The target is an ACT domain-containing protein from Verrucomicrobiota.

Target sequence: MEKAAIETSVPDPVKQFSIFMENKVGRLSDICRLFDEHQIHILALTTLDTTDCAITRVVVDDPQQARELLWEHSIAFSESEILAVEISGEHDVHRVLASLLQTEINVHYIYAFVSRPHGKSALAMNIEDMELAVHILNTHSHRVLSQRDISR

Starting nanobody binder, numbered sequentially along the chain: EVQLVESGGGLVKPGGSLRLSCAASGFTISDYVMAWFRQAPGKEREFVSAILKGGPTNYARSVKGRFTISRDNAKNSLYLQMNSLRAEDTAVYYCAASKRPGDLNKPEDYDYWGQGTLVTVSS

Predicted starting complex, target first:
Amino acid sequence: MEKAAIETSVPDPVKQFSIFMENKVGRLSDICRLFDEHQIHILALTTLDTTDCAITRVVVDDPQQARELLWEHSIAFSESEILAVEISGEHDVHRVLASLLQTEINVHYIYAFVSRPHGKSALAMNIEDMELAVHILNTHSHRVLSQRDISR
Amino acid sequence: EVQLVESGGGLVKPGGSLRLSCAASGFTISDYVMAWFRQAPGKEREFVSAILKGGPTNYARSVKGRFTISRDNAKNSLYLQMNSLRAEDTAVYYCAASKRPGDLNKPEDYDYWGQGTLVTVSS
Repeated sequence: MEKAAIETSVPDPVKQFSIFMENKVGRLSDICRLFDEHQIHILALTTLDTTDCAITRVVVDDPQQARELLWEHSIAFSESEILAVEISGEHDVHRVLASLLQTEINVHYIYAFVSRPHGKSALAMNIEDMELAVHILNTHSHRVLSQRDISR
Repeated sequence: EVQLVESGGGLVKPGGSLRLSCAASGFTISDYVMAWFRQAPGKEREFVSAILKGGPTNYARSVKGRFTISRDNAKNSLYLQMNSLRAEDTAVYYCAASKRPGDLNKPEDYDYWGQGTLVTVSS
């Protein structure tokens, strides 16, 4: 008997950019304006203030154009994959976290989407074992989003 | 002529420490993004850490909290302090430099490379 295949990874994982705003007026508003001028929509963001700079993490609807734009403006960044999970209300946040907690998966950080892809809220999560996390979330009927799901 | 010369590699037991050095010549390291990459046998070159012109640092998740990147502008040298070493840290470590900031994690965005220094973490 062939068992139903359980997807253990998300094709086309969501991309995150960590943008390093050194010394100066590389303020969040300037980055937001740059993206807006080029029709790149910020779907989620968070800012981490360190001793020497601010690090802004963003999820955008056009990661290829964002990458090229950051490169063209000589802005330092680090591109990575992030787990994006849809939530249908405040109880889903608790259910998502509870599901992951049962397996001892390290969640390094979480932030919310500011947009609502497909009309629902979402969380962006940096997580130690993405393949296992995706499996667990799918098993508990949570929808893991791909970059295609959030791009125009 | 631009040169980057790594040193300080060697054999160390798990849990041990090692300090890598990268001496730069032909340019001023404070004008550059400086980085460490590593390549284990049979694997692709992977990002370890970077230090930006103004001082901010970035680390791969696998080394954060254990490794510290630093530089000494007077000696035109880059360093990597590696603590709590593990077997999976075994690799050839490369120093890299780029004048133009870009994707810190991508080797393709770095203009200059050293020859590498071998670090072996073994019982």

All structures and binding outcomes here are computed predictions, and none has been measured.

## Mutant 1: I29V+D109S

The binder's I29, in CDR1, has no steady contact with the target, and its D109, in CDR3, only grazes target W71. Does I29V+D109S make this a better binder?

No, it is predicted to be a worse one, and the starting design remains the reference. Neither new residue holds a target contact. Binder N58, R100 and L104 pick up interactions, but L52 loses its packing on target E22 and A76, as does R61 on target H108. These indirect losses may outweigh the gains.

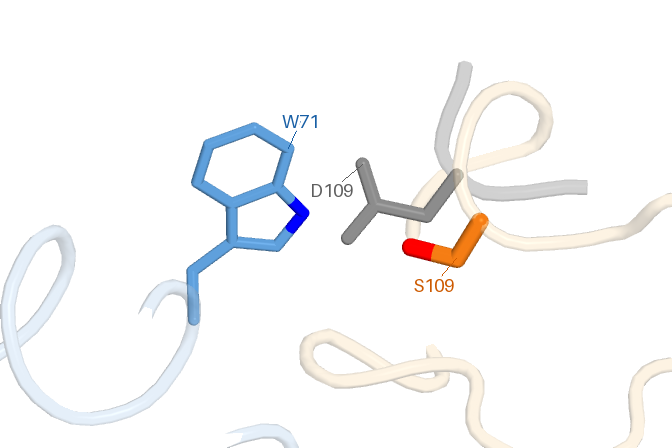
D109S near target W71, with the old side chain in gray, the new one in orange and the target in blue. Here and below, any dashes link polar atoms that lie close in one sampled model; the text follows the consensus of the predictions, so the two can differ.

## Mutant 2: L104F+D109F

Binder L104 rests against target F20 and forms a backbone-to-backbone hydrogen bond with target F77, while D109 brushes target W71. Does L104F+D109F weaken binding?

Yes, predicted binding is far weaker, and the mutant cannot be placed reliably on the target. A rigid ring at 104 may disturb the backbone pairing, though either replacement could be responsible.

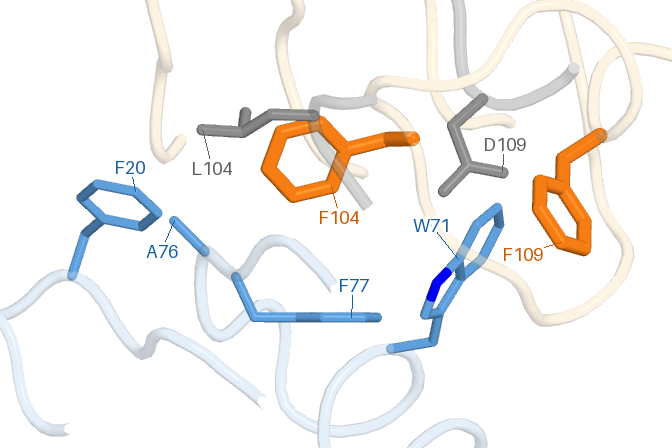
L104F+D109F with target F20, W71, A76 and F77.

## Mutant 3: D103N+D109Y

Binder D103 lies against target F77, with its negative charge close to that of target E79. Binder D109 hardly reaches target W71. Would you keep D103N+D109Y or drop it?

Keep it; predicted binding improves, and this becomes the reference. N103 retains the F77 contact without the like-charge pairing, and Y109 settles against W71. Binder N105 loses a hydrogen bond to target S78, while binder K106 is no longer close to the similarly positive target R67. Reduced repulsion and added aromatic packing are both plausible causes, and this mutant cannot separate them.

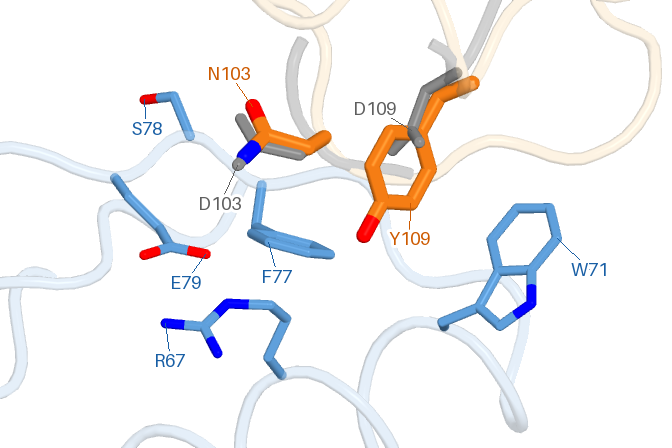
D103N+D109Y among target R67, W71, F77, S78 and E79.

## Mutant 4: R100K+L104F

Binder R100 hydrogen-bonds to target S74 and to the backbone of target W71 and E72, near a helix end, and also leans on W71 and S74. Binder L104 meets target F20 and the F77 backbone. Does R100K+L104F improve the binder?

No, it is predicted to be much worse, with no dependable binding arrangement. Lysine keeps the charge but probably cannot reproduce arginine's spread of hydrogen bonds. However, L104F also appears in mutant 2 and could account for the loss.

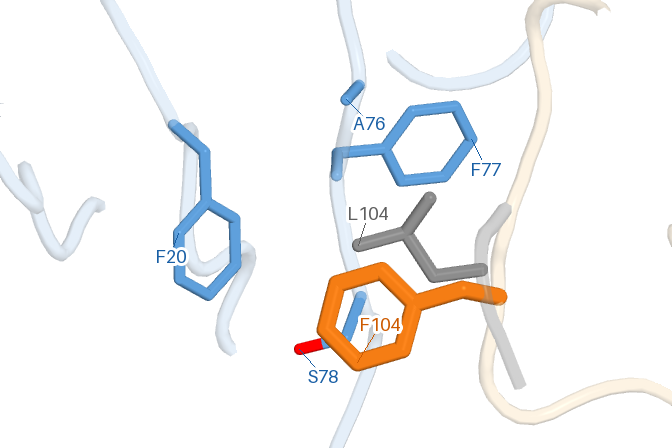
L104F beside target F20, A76, F77 and S78.

## Mutant 5: L52S

In CDR2, binder L52 nestles against target F20, E22 and A76. Does L52S make this a weaker binder of the target?

Yes, far weaker in the prediction, which no longer settles on a bound position. Because this replacement comes alone, the loss belongs to position 52. Small, polar serine probably leaves a gap where leucine covers the target's F20 ring and A76 methyl group.

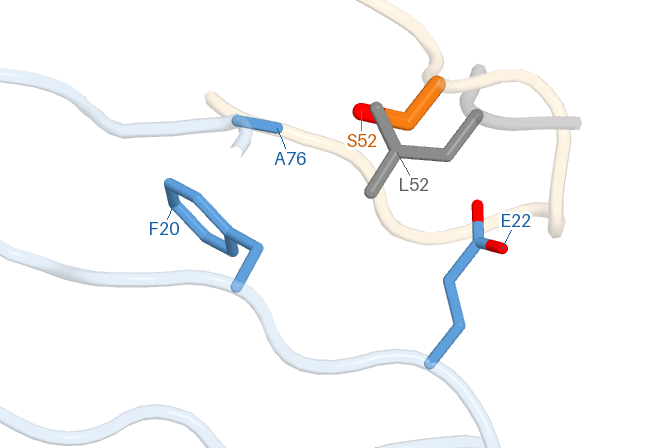
L52S with target F20, E22 and A76.

## Mutant 6: P56H+N103Q

Binder P56 touches target D52 and C53, and binder N103 sits against target F77. Would you keep P56H+N103Q or drop it?

Drop it; predicted binding suffers badly, and the complex is too uncertain to read new contacts from. Glutamine's extra carbon may fit poorly beside the paired backbones, or histidine may not suit the space that proline occupies.

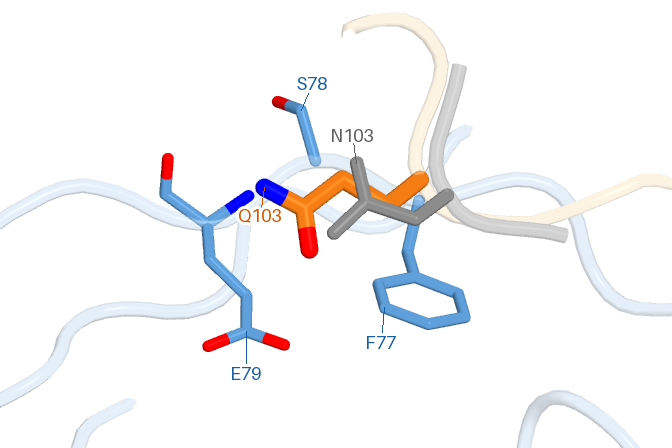
N103Q laid onto the reference pose, near target F77, S78 and E79.

## Mutant 7: G54K+R100Y

In the reference, the backbone of binder G54 hydrogen-bonds to target E22, while R100 holds target W71, E72 and S74. Does G54K+R100Y give a better binder?

No, a far worse one is predicted, with no clear placement on the target. Tyrosine offers one hydroxyl in place of arginine's several hydrogen-bond donors. Lysine might attract E22, but losing glycine could also distort the loop, so either replacement may be at fault.

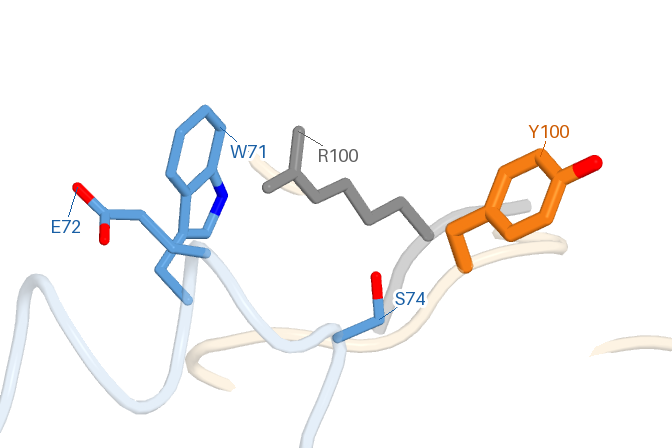
R100Y beside target W71, E72 and S74.

## Mutant 8: L52R+R100K

Binder L52 covers target F20, E22 and A76, and binder R100 bonds to the target's helix end and S74. Does L52R+R100K weaken binding?

Yes, modelled binding falls steeply, and no trustworthy complex emerges. Although E22 offers an opposite charge, arginine at 52 would probably crowd a largely nonpolar patch. Lysine at 100 may add to the damage by giving up hydrogen bonds.

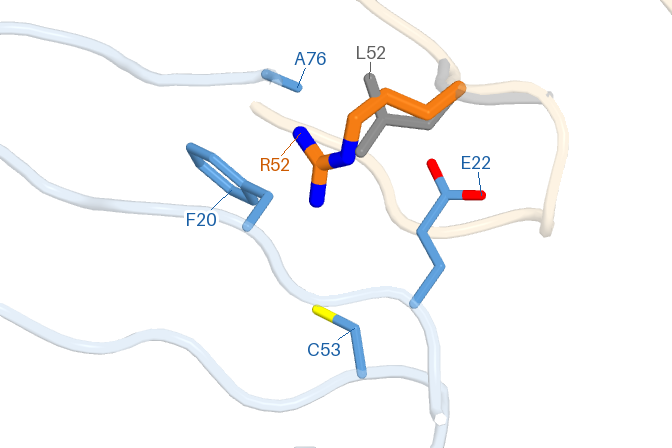
L52R overlaid on the reference pose, with target F20, E22, C53 and A76.

## Mutant 9: G102R

Binder G102 makes a backbone hydrogen bond with the backbone of F77, in a target strand. Would you keep G102R or drop it?

Drop it; this replacement alone greatly reduces predicted binding and leaves the binder's position unresolved. Glycine has only a hydrogen for a side chain, which probably lets CDR3 come close enough to pair with the strand. Arginine would need much more room.

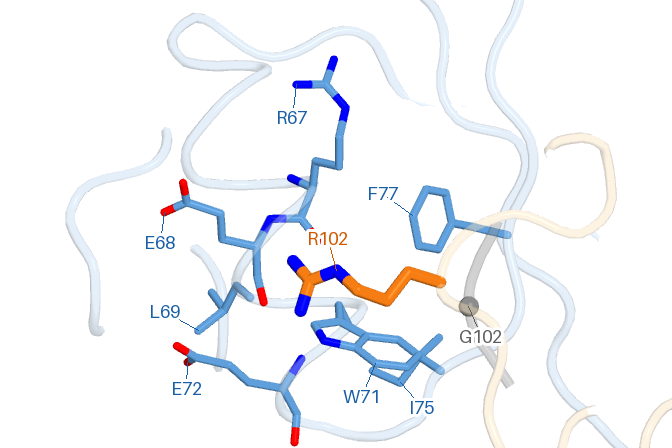
G102R laid onto the reference pose, among target R67, W71, I75 and F77.

## Mutant 10: P56K+R100Y

Binder P56 lies against target D52 and C53, while R100 engages target W71, E72 and S74. Does P56K+R100Y make this a better binder?

No, it is predicted to be far worse, without a convincing bound structure. Any attraction between the lysine and the acidic target D52 appears insufficient. Sharing R100Y with mutant 7 casts suspicion on the loss of arginine, though neither mutant isolates it.

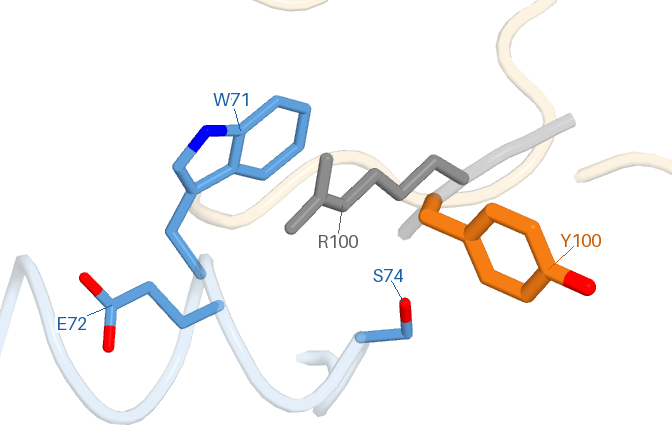
R100Y superimposed on the reference pose, by target W71, E72 and S74.

## Mutant 11: G102W

Binder G102 meets target F77 backbone to backbone. Does G102W, which adds a large aromatic side chain, make this a weaker binder?

Yes, computed binding is much weaker, and the fit to the target becomes uncertain. Since neutral tryptophan fails as charged arginine does, the likely problem is bulk, or the loss of a backbone shape that glycine adopts easily.

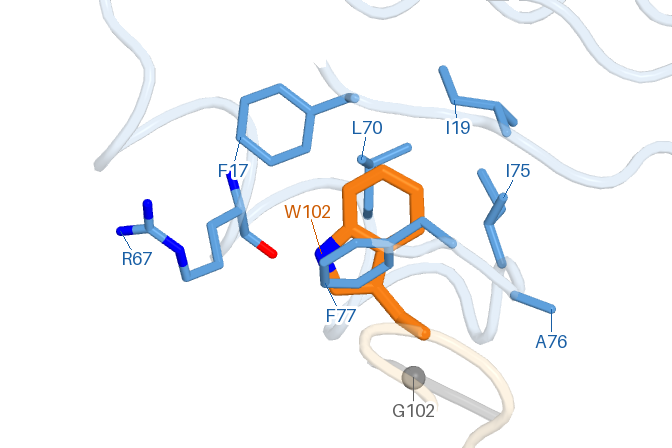
G102W laid onto the reference pose, among target F17, I19, L70, I75 and F77.

## Mutant 12: P56I+R100N

Binder P56 contacts target D52 and C53, and binder R100 reaches target W71, E72 and S74. Would you keep P56I+R100N or drop it?

Drop it; predicted binding suffers. I56 packs against target E22 and C53, but N100 only skims S74, and binder L52 loses contact with target A76. Asparagine seems too short to reach the helix backbone, a loss that could mask whatever isoleucine contributes.

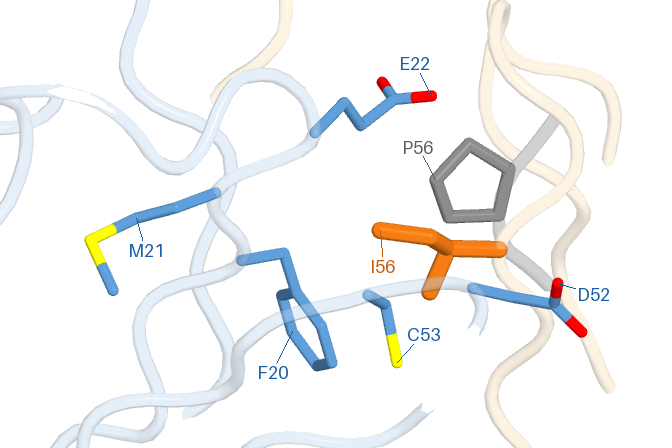
P56I with target F20, M21, E22, D52 and C53.

## Mutant 13: N58H

Binder N58, in CDR2, rests on target F20. Does N58H improve the binder?

Yes, it is predicted to, and H58 joins N103 and Y109 in the reference. Histidine touches the same F20, so the contacts alone do not explain the gain. Its flat ring may simply fit the phenylalanine better than an amide does.

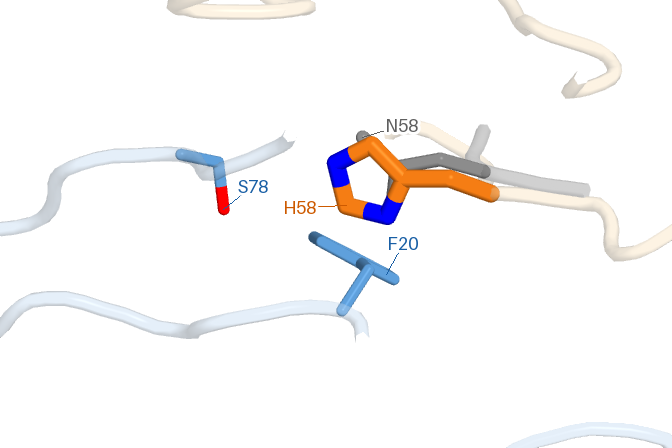
N58H beside target F20 and S78.

## Mutant 14: G102R

With H58 in place, binder G102 still pairs with the backbone of target F77. Does G102R weaken binding in this setting?

Yes, predicted binding is again far weaker, with no reliable orientation on the target. The change in CDR2 apparently does nothing to make room at 102.

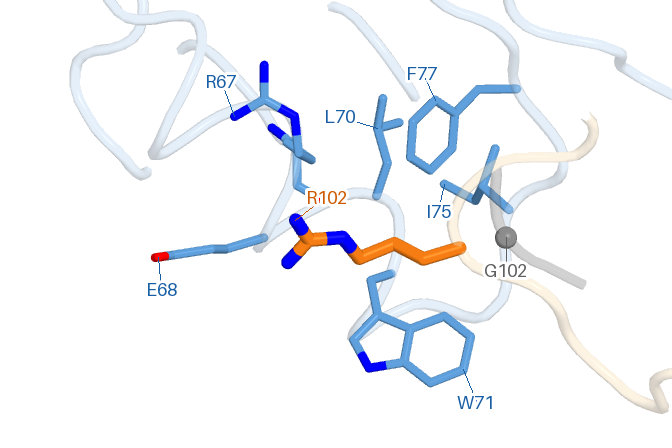
G102R overlaid on the reference pose, near target R67, L70, W71, I75 and F77.

## Mutant 15: P56M+N105D

Binder P56 sits on target D52 and C53, while binder N105 makes only glancing contact with target S78 and E79. Would you keep P56M+N105D or drop it?

Keep it; modelled binding improves, and both replacements enter the reference. M56 spreads across target F20, E22, C53 and I55, the backbones of binder G55 and M56 gain hydrogen bonds to E22, and D105 packs against S78. Flexible methionine probably covers more nonpolar surface, and it has the backbone NH that proline lacks. Still, neither replacement is tested alone, so the credit cannot be assigned.

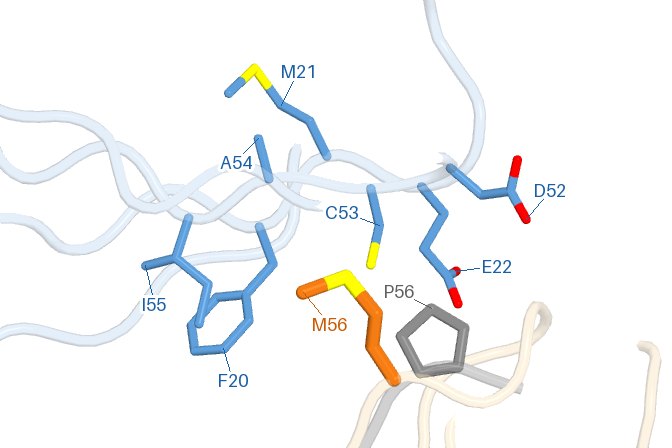
P56M among target F20, E22, D52, C53 and I55.

## Mutant 16: L52I+P101D

Binder L52 fits against target F20, E22 and A76, and binder P101 against target S74 and A76. Does L52I+P101D give a better binder?

No, the prediction is much worse and yields no well-defined complex. Isoleucine branches closer to the backbone than leucine and may fit poorly. Aspartate could also hurt by loosening CDR3 and putting a charge beside the nonpolar A76.

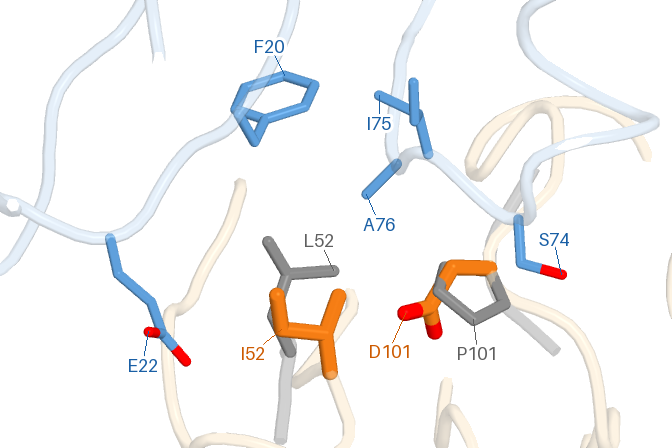
L52I+P101D with target F20, E22, S74, I75 and A76.

## Mutant 17: L52Y+N103Y

Binder L52 occupies the patch formed by target F20, E22 and A76, while N103 leans on target F77. Does L52Y+N103Y make this a weaker binder?

Yes, binding is expected to be far weaker, and the new contacts cannot be determined. Both positions face aromatic residues, but one or both may lack room for a tyrosine ring.

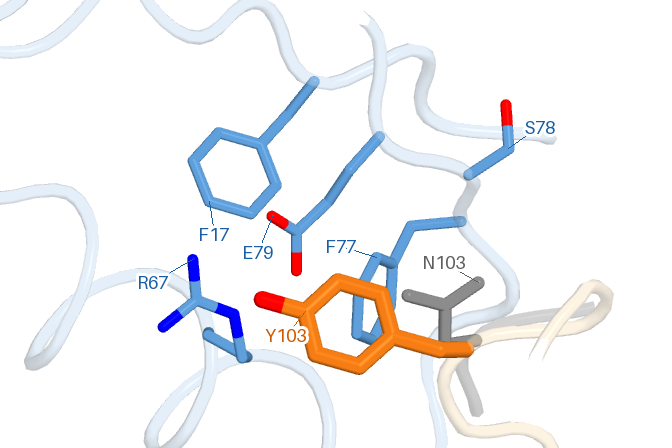
N103Y laid onto the reference pose, near target F17, R67, F77, S78 and E79.

## Mutant 18: N103D+D105F

Binder N103 and D105 lie along the target strand, against F77 and S78 respectively. Would you keep N103D+D105F or drop it?

Drop it; predicted binding suffers severely, with no credible bound arrangement. D103 probably restores the repulsion with target E79, and phenylalanine may be too bulky and nonpolar beside S78. Their separate effects are unknown.

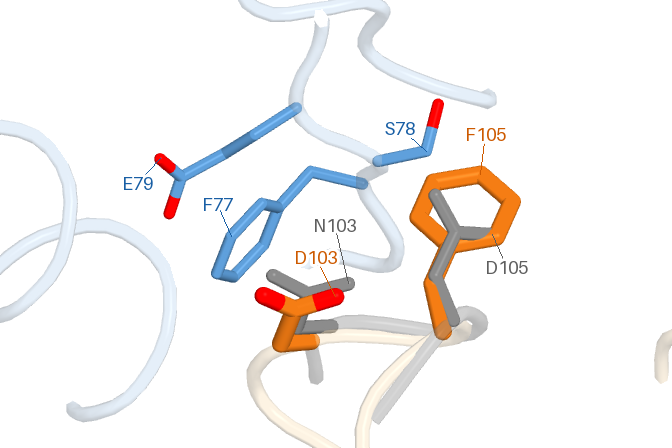
N103D+D105F beside target F77, S78 and E79.

## What the target wants

The best design is mutant 15, which carries P56M+N58H+D103N+N105D+D109Y. It is predicted to bind far better than the starting nanobody, and its interface is modelled with confidence.

Final sequence: EVQLVESGGGLVKPGGSLRLSCAASGFTISDYVMAWFRQAPGKEREFVSAILKGGMTHYARSVKGRFTISRDNAKNSLYLQMNSLRAEDTAVYYCAASKRPGNLDKPEYYDYWGQGTLVTVSS

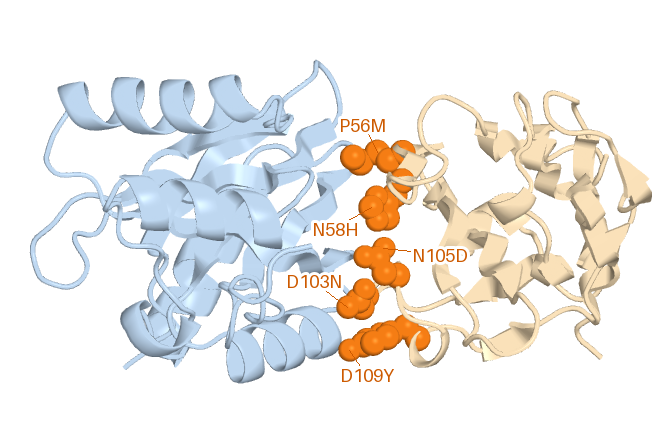
The whole final complex, with the target in pale blue, the binder in pale orange and the side chains that differ from the start as orange spheres.

The predictions favor a binder that surrounds target F20 with well-fitting side chains: leucine at 52 and 104, methionine at 56 and histidine at 58. Single replacements support L52 and H58, while the evidence for the other two comes from paired changes. Alongside, the backbone of binder residues 54 to 56 hydrogen-bonds to target E22.

In CDR3, they favor glycine at 102, which joins L104 in pairing with the backbone of target F77. The preferred neighbors are proline at 101, neutral asparagine at 103 and aspartate at 105. At the target helix, they favor a long hydrogen-bond donor, arginine, at 100 and tyrosine at 109, both against target W71. Apart from G102, these preferences all rest on paired replacements. The binder's framework R61 bonds to target H108 and N126 but is never varied.

The predictions argue most directly against bulk at binder position 102 and serine at 52. Every mutant that replaces L52, R100 or L104 also fares worse, as do those that put a larger residue at 103 or return a negative charge there, close to target E79.